The target was a TonB C-terminal domain-containing protein from Myxococcia: MGGGIPRASAAMAVALLALGTAGAAAAGSSGQLDAFVVRETIRKDLPRIHRCYESALRDEPELAGKVSVRFAVLRKGHVQAVQVIENTTGNPAVERCVARVVSAIQFPSRRTGKSLRFTFPFVFAPQD

The starting design was a 63-residue minibinder: EEEVYPLFFIPYQFRTPSGRKAYIFVFAFAYEDENGNKLSKKAERRIKKMEKKMEKKAKKMIR

Modelled complex:
């Protein structure tokens, strides 16, 4: 039974260093929005988009199509420059409603960075 | 090329007050910030191709 166990000592030291540095090194995404954050932000506002479509379905039960919205997200999380670049639903009220909801989305603030640009296609379809 | 990036696809289902099912599908593309905010023609073509693929996916999920 050798007097030294260098493998066990090295493994414990590496594990301790990894735990300590992992906590300190993980804070570094202040200038960018990752896909998960963007997804969860829009998921919170999907009920408002839902109301846009549901209102239109009362008058047009077969309403279907796509409204694609392009916009910028500022560093402080505000949405600007909202443009509907395509509407295949044929329904201008849905278009206006979706644009209104998107304009009001609040993304998380970033410490640095320029505006980020997104295109969000919203596809609407009834089932029957 | 890194001008346009697909981010996610979200299916959202609800029932109308009459009990009928309806769907909203949201997908998202990010692109690099450019002064003047104009996408290249190449980026616009990529966005349209990706939108068509996602519309096909949405149709399959309804059936």
């Amino acid at each position: 039974m050798g007097g030294g166990i260098p493998r066990a000592s090295a493994a414990m030291a590496v594990a301790l260093l990894a735990l300590g540095t992992a906590g300190a090194a993980a804070a570094g995404s202040s200038g960018q929005l990752d896909a998960f954050v963007v997804r969860e932000t829009i998921r919170k506002d999907l009920p408002r988009i839902h109301r846009c479509y549901e209102s239109a379905l009362r008058d047009e039960p077969e309403l279907a199509g796509k409204v694609s919205v392009r916009f910028a997200v500022l560093r402080k999380g505000h949405v600007q420059a909202v443009q509907v670049i395509e509407n295949t639903t044929g329904n201008p009220a849905v278009e206006r409603c979706v644009a209104r909801v998107v304009s009001a989305i609040q993304f998380p603030s970033r410490r640095t960075g320029k505006s980020l640009r997104f295109t969000f296609p919203f596809v609407f379809a009834p089932q029957d | 090329e890194e001008e346009v990036y697909p981010l996610f696809f979200i299916p959202y289902q609800f029932r109308t007050p009459s009990g009928r099912k309806a769907y909203i599908f949201v997908f998202a593309f990010a692109y690099e910030d450019e002064n003047g905010n104009k996408l290249s023609k190449k980026a616009e073509r990529r966005i349209k191709k990706m939108e068509k693929k996602m519309e096909k996916k949405a149709k399959k999920m309804i059936r």

The site combined a helical face of the target, from Ala35 to Leu57, with an exposed strand running from Arg117 to Pro126. The binder's second strand paired with that strand through backbone hydrogen bonds, its first strand lay along the helical face, and its helix reached target Lys66, Arg70 and Glu86. Every structure and outcome here was computed, with no affinity measured. Each mutant was built on the reference, the best design up to that point, and compared with it.

The first mutant combined Tyr12→Phe and Ala28→Leu. Binder Tyr12 had rested against target Leu46 and His50, hydrogen bonding to the histidine, while Ala28 touched target Phe120. Computed against the reference, the pair was negative for binding. Phe12 kept both neighbors but had no hydroxyl for the hydrogen bond. Leu28 reached further, to target Phe71 and Phe118, while binder Phe8 lost Phe120. Either the missing bond or crowding by the leucine could have been responsible.

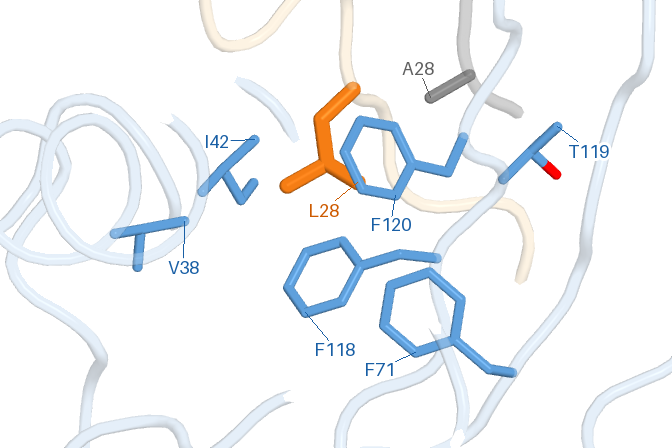
Ala28→Leu, with the old side chain in gray, the new one in orange and target residues, including Phe71, Phe118 and Phe120, in blue. Here and below, any dashes link polar atoms that lie close in one sampled model; only those that persist from model to model count as bonds in the text.

Leu7→Phe came with Phe25→Leu. In the reference, Leu7 sat against target Ala35 and Phe118, and Phe25 covered target Val123. According to the structural model, these substitutions decreased binding. Phe7 retained only Ala35, and Leu25 kept its backbone pairing but no longer packed against Val123. All four side chains were hydrophobic, so shape probably mattered.

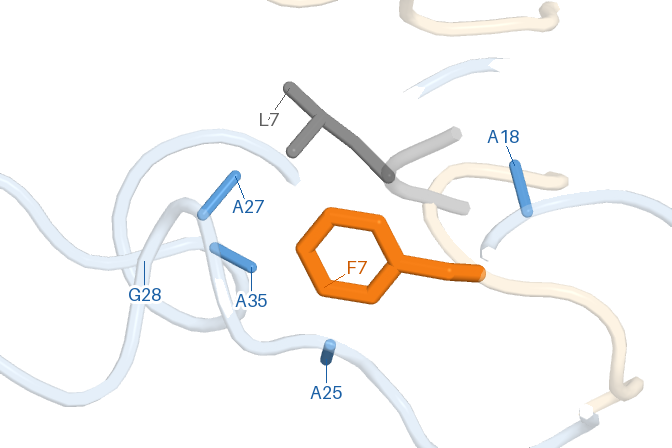
Leu7→Phe near target Ala35, with the old binder laid onto the new pose.

Tyr31→Val and Glu32→Asp altered a binder loop. Tyr31 had touched target Arg70, Arg117 and Phe118, whereas Glu32 had no consistent partner. In silico, the mutant raised affinity, and it became the reference. Val31 kept the backbone hydrogen bond and packing with Arg117 but gave up the other two neighbors, and Asp32 made no lasting contact. The contacts did not explain the gain.

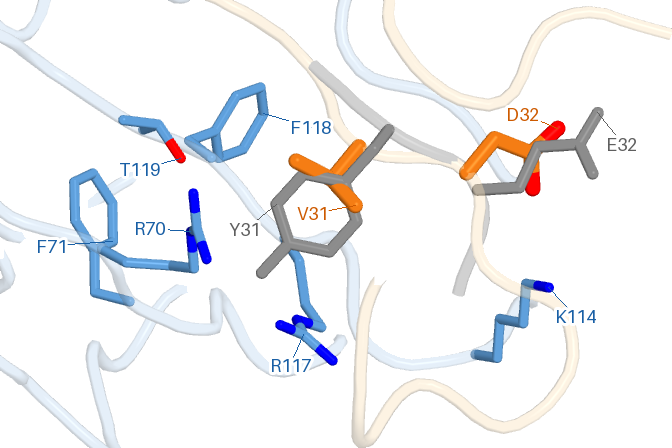
Tyr31→Val and Glu32→Asp beside target Arg70, Lys114, Arg117 and Phe118.

Ile24→Leu changed a residue on the binder's second strand that nestled among target Ile49, His50, Tyr53 and Phe124. The computed effect on binding was negative. Leu24 traded Tyr53 for target Phe122, and binder Phe14 and Val26 lost target Leu57 and Leu46, respectively. Isoleucine branches closer to the backbone than leucine, which tends to suit a strand and may have fitted this pocket better.

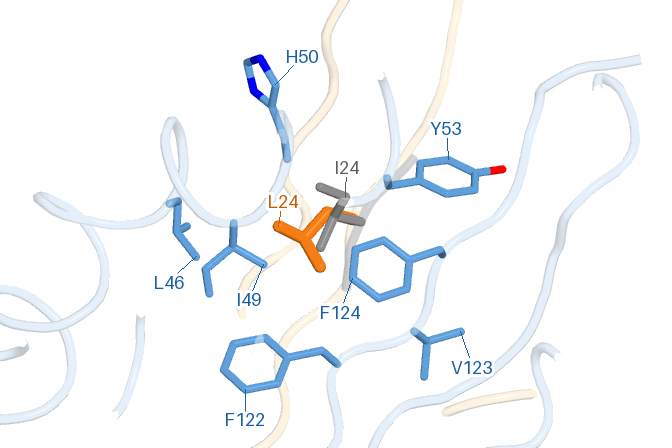
Ile24→Leu among target Ile49, His50, Tyr53, Phe122 and Phe124.

Val31→Tyr restored the original residue where valine had touched only target Arg117, leaving binder Asp32 in place. In the structural model, binding was essentially unaffected, and the reference kept valine. The tyrosine regained target Arg70 and Phe118 and hydrogen bonded to Arg70, while binder Asp33 formed a salt bridge with Arg117. Since these extra contacts brought no clear benefit, position 31 seemed tolerant, and the earlier gain may have owed more to Asp32.

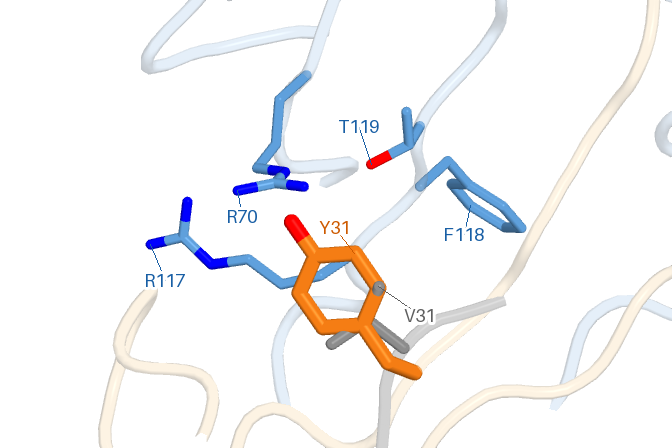
Val31→Tyr beside target Arg70, Arg117 and Phe118, with the old binder laid onto the new pose.

Lys21→Arg and Ala22→Ser fell at the start of the binder's second strand. Lys21 had paired with the backbone of target Gln127 and leaned on that residue, and Ala22 only grazed its surroundings, including target Tyr53 and Leu57. In silico, affinity fell sharply. Arg21 kept the lysine's contacts, Ser22 remained marginal, and binder Phe14 lost target Glu54. A hydroxyl may have been unwelcome in a largely nonpolar spot, but the contacts accounted for little of the drop.

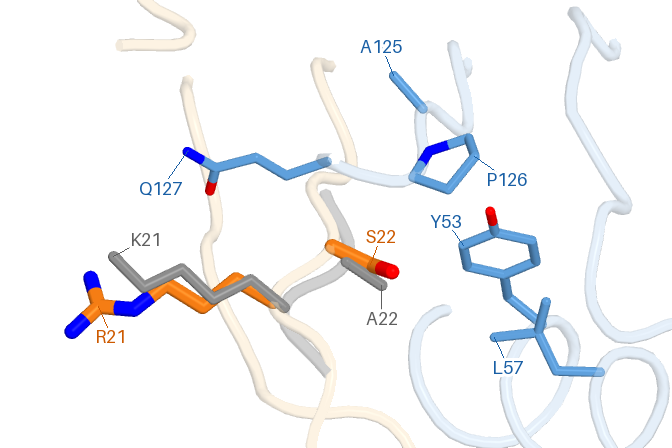
Ala22→Ser and Lys21→Arg near target Tyr53, Leu57, Pro126 and Gln127.

Tyr23→Pro was paired with Asp33→Ala. Tyr23 had shared backbone hydrogen bonding with target Ala125 and packed against Gln127, while Asp33 merely brushed target Lys114. The computed result was strongly negative for binding, and the mutant could not be placed on the target with confidence. Proline has no backbone NH to donate, so disrupted strand pairing was a plausible cause, though the two substitutions were not separated.

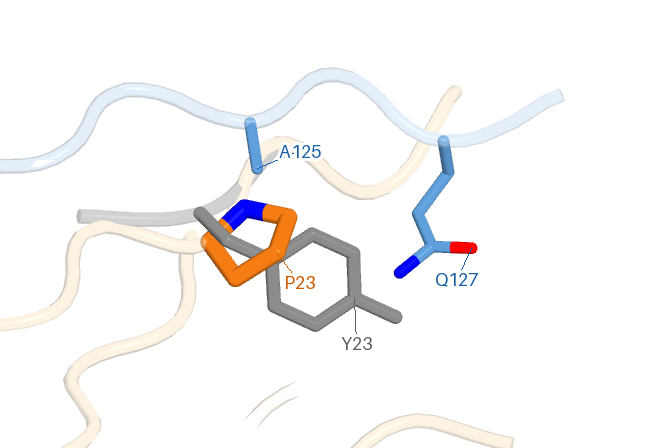
Tyr23→Pro beside target Ala125 and Gln127.

Ala30→Pro changed the last residue of the binder's second strand, which had rested on target Phe118. According to the structural model, it increased binding, and this mutant became the reference. Pro30 itself hardly met the target. However, binder Val26 gained target Ile42 and Phe120, and Val31 gained Arg70, while binder Phe29 lost Pro121 and Glu44 lost its salt bridge to Arg70. Alanine had made no backbone hydrogen bond to the target here, so proline could have stiffened the strand's end without sacrificing one.

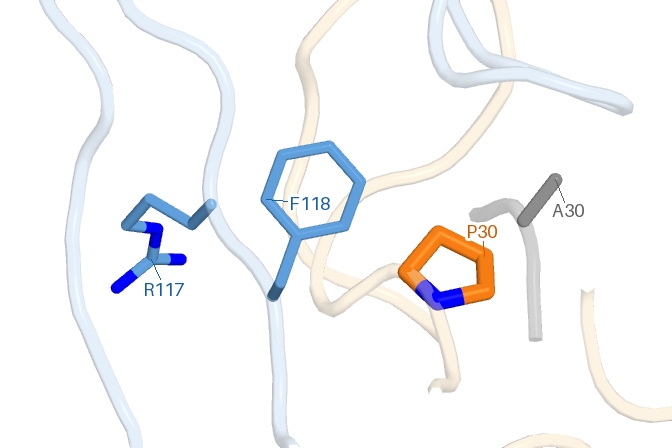
Ala30→Pro near target Arg117 and Phe118, with the old binder laid onto the new pose.

Phe25→Tyr and Ala58→Ile both bordered target Val123, which Phe25 covered and Ala58, on the binder's helix, scarcely reached. In silico, the pair lowered affinity. Ile58 now packed against Val123, but Tyr25 kept only its backbone pairing. The larger helix residue may have displaced the ring, or the hydroxyl may have fitted poorly. As with leucine at position 25, losing this side-chain contact accompanied weaker predicted binding.

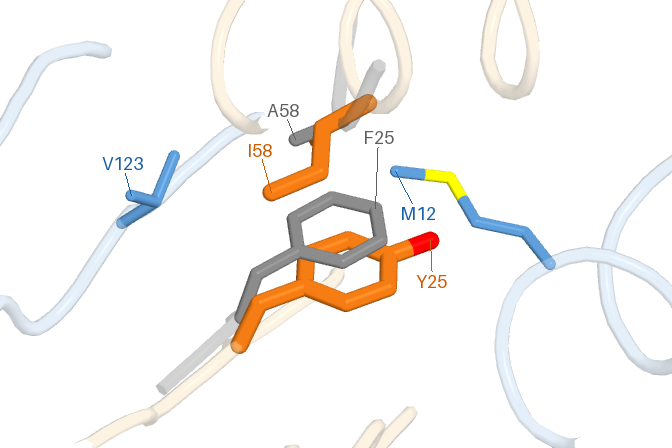
Phe25→Tyr and Ala58→Ile with target Met12 and Val123.

Another mutant carried Leu7→Tyr and Phe27→Leu. Leu7 had contacted target Ala35 and Phe118, and Phe27 spanned target Pro121 and Val123. Computed binding was far weaker than for the reference. Tyr7 found no stable partner, Leu27 lost Val123, and binder Val26 let go of target Ile42 and Phe120. Both aromatics tried at position 7 had lost Phe118, suggesting that leucine fitted better, although neither was tested alone.

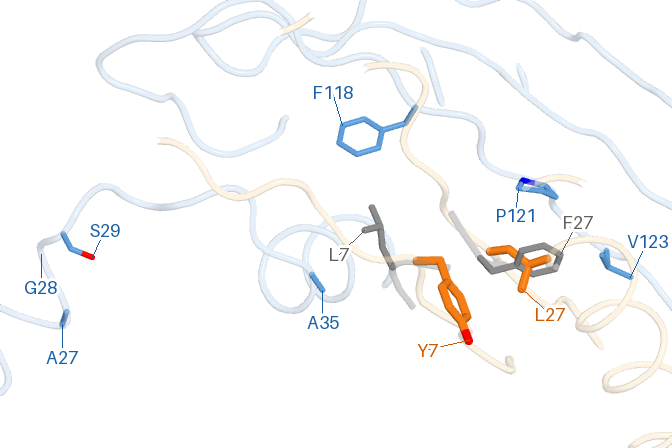
Phe27→Leu and Leu7→Tyr with target Ala35, Phe118, Pro121 and Val123.

Phe8→Tyr came with Asn35→Gln. Binder Phe8 had settled among target Val38, Arg39, Ile42 and Phe120, while binder Asn35 only skimmed target Lys114. The structural model showed a large decrease in binding. Gln35 stayed peripheral, but Tyr8 shifted toward target Ala35 and lost Ile42 and Phe120, as did binder Val26. Burying a hydroxyl without a partner is costly, which may have kept the ring out of this hydrophobic pocket.

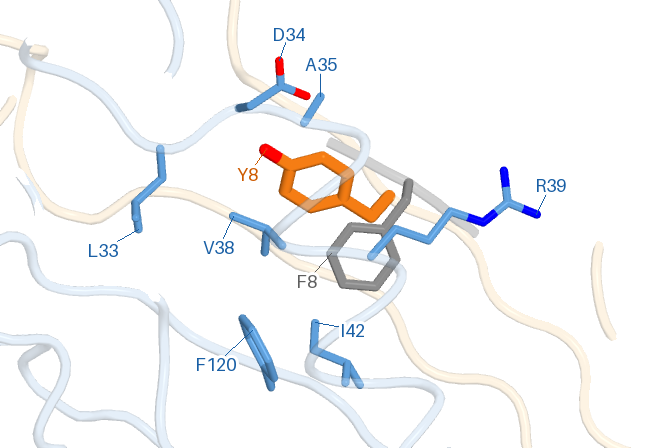
Phe8→Tyr among target Ala35, Val38, Arg39, Ile42 and Phe120.

Phe9→Ala and Ile62→Leu involved residues with little direct role at the interface. Phe9 had no regular target contact, and Ile62 lightly touched target Ala125, Pro126 and Gln127. In silico, affinity dropped steeply. Leu62 packed against Ala125, but binder Phe25 lost target Val123 and Val26 lost Ile42. Removing a large ring may have loosened the binder's own core, though the leucine could also have contributed.

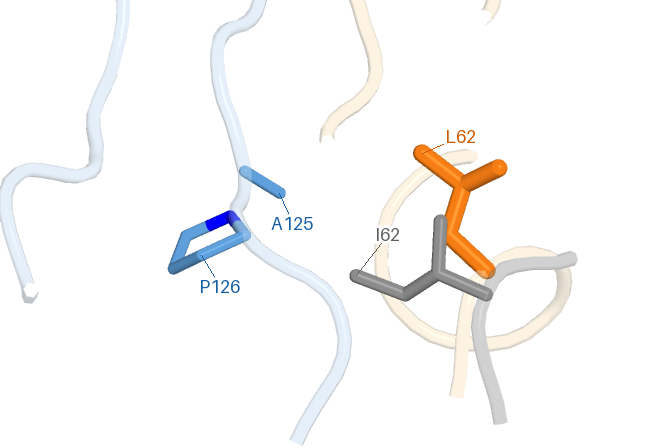
Ile62→Leu near target Ala125 and Pro126.

Met61→Lys changed a residue on the binder's helix that had no sustained contact with the target. The computed outcome was strongly negative for binding. Lys61 had no partner either, while binder Val26 lost target Ile42 and Phe29 regained Pro121. Those shifts hardly explained so large an effect. Perhaps methionine helped hold the helix against the binder's strands, a job poorly suited to a charged side chain.

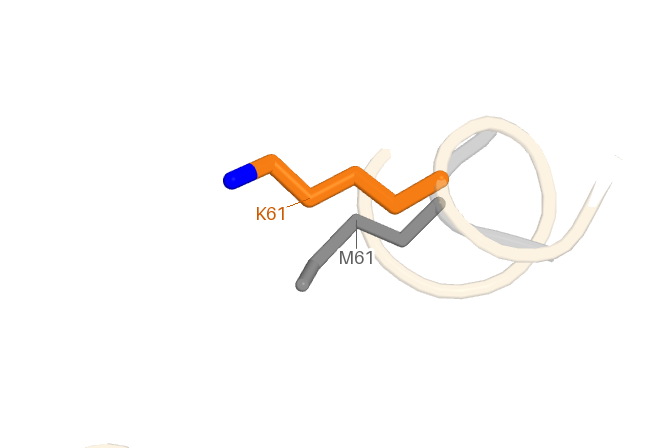
Met61→Lys, with no target residue close enough to be drawn.

Tyr23→Phe was combined with Ile62→Thr. In the reference, Tyr23 paired with target Ala125 and both packed against and hydrogen bonded to Gln127, while Ile62 hovered nearby. According to the structural model, the substitutions increased binding, and both were carried forward. Phe23 lost the bond to Gln127 but preserved the packing and, unlike proline, the backbone pairing. Thr62 packed against Ala125 and made a backbone hydrogen bond with target Asp128. The smaller, more polar residue may have let the helix end settle closer, but neither substitution could be credited alone.

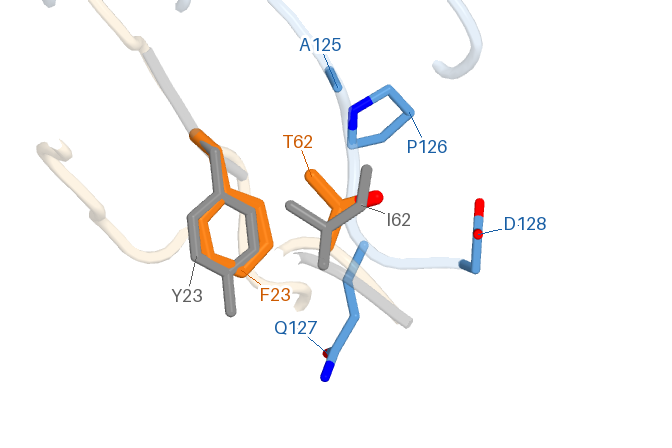
Tyr23→Phe and Ile62→Thr beside target Ala125, Pro126, Gln127 and Asp128.

Arg15→His and Pro17→His replaced two residues that by then made only glancing contact with target Glu54. In silico, affinity was about unchanged, and the reference stayed. His15 remained at the fringe, and His17 touched target Arg58. These positions at the rim of the site probably contributed little.

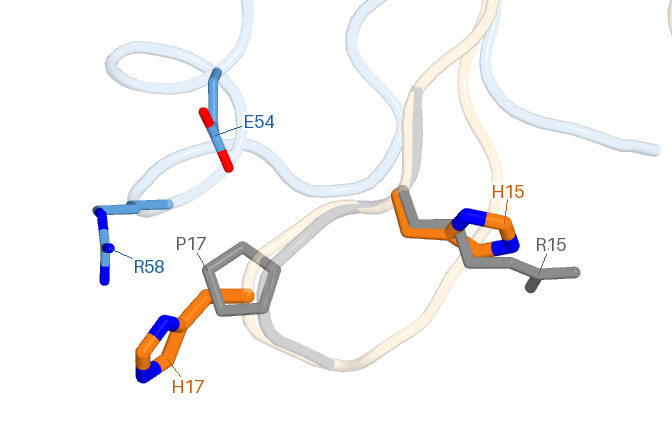
Pro17→His and Arg15→His near target Glu54 and Arg58.

Ile10→Val and Phe14→Tyr both lay on the binder's first strand. Ile10 had contacted target Arg39, Arg43 and Leu46, and Phe14 lay across target His50, Tyr53, Glu54 and Leu57. Computed against the reference, the pair was strongly negative for binding. Val10 kept only Arg39 and Tyr14 only His50. Binder Tyr12 also lost its hydrogen bond to His50, and Ile24 lost Tyr53. A shorter side chain and an added hydroxyl together appeared to loosen the strand's grip on the helical face.

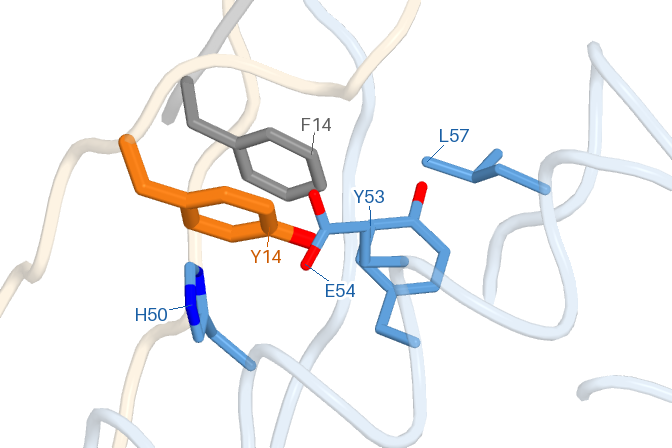
Phe14→Tyr beside target His50, Tyr53, Glu54 and Leu57.

The best design overall carried Tyr23→Phe, Ala30→Pro, Tyr31→Val, Glu32→Asp and Ile62→Thr. It was predicted to bind far better than the starting design, with a confidently modelled interface in which binder Asp32 formed a salt bridge with target Arg117.

Its sequence was: EEEVYPLFFIPYQFRTPSGRKAFIFVFAFPVDDENGNKLSKKAERRIKKMEKKMEKKAKKMTR

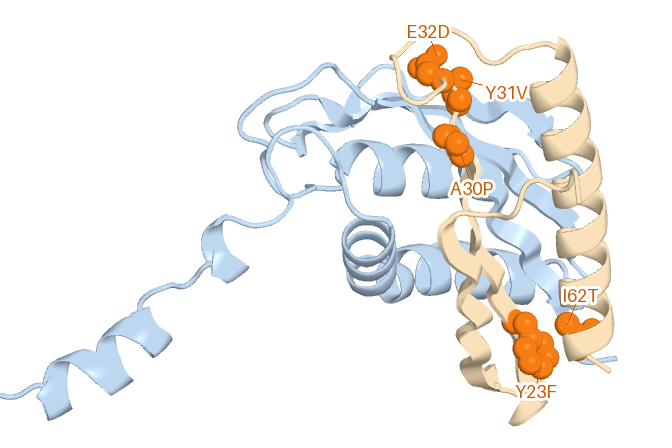
The final complex, with the target in pale blue, the binder in pale orange and side chains that differ from the start as orange spheres.

For this target, the predictions favored a binder strand paired with the target's exposed strand through binder positions 21, 23, 25, 27, 29 and 31. Proline was favored at position 30, outside that pairing, but a mutant with it at 23 fared badly. Along the strand, the preferred side chains were isoleucine at 24 against target Tyr53, valine at 26 against Ile42 and Phe120, alanine at 28, and phenylalanines at 25 and 27 over Val123.

On the helical face, the predictions favored closely fitted hydrophobic residues, namely binder Leu7, Phe8, Ile10 and Phe14, with Tyr12 hydrogen bonding to target His50. Salt bridges from binder Arg20 to target Glu62, and from binder Glu51 and Glu55 to target Lys66, persisted at the edges but were never tested directly. The gains came near the ends of the paired strand, in designs with Pro30, Asp32, and Phe23 together with Thr62.

The predictions argued against tyrosine in place of binder Phe8, Phe14 or Phe25, aromatics at position 7 and serine at 22, although each was tried alongside another substitution. They also argued against a lysine in place of binder Met61, and for caution with Phe9, since residues that hardly meet the target may still hold the binding surface in shape.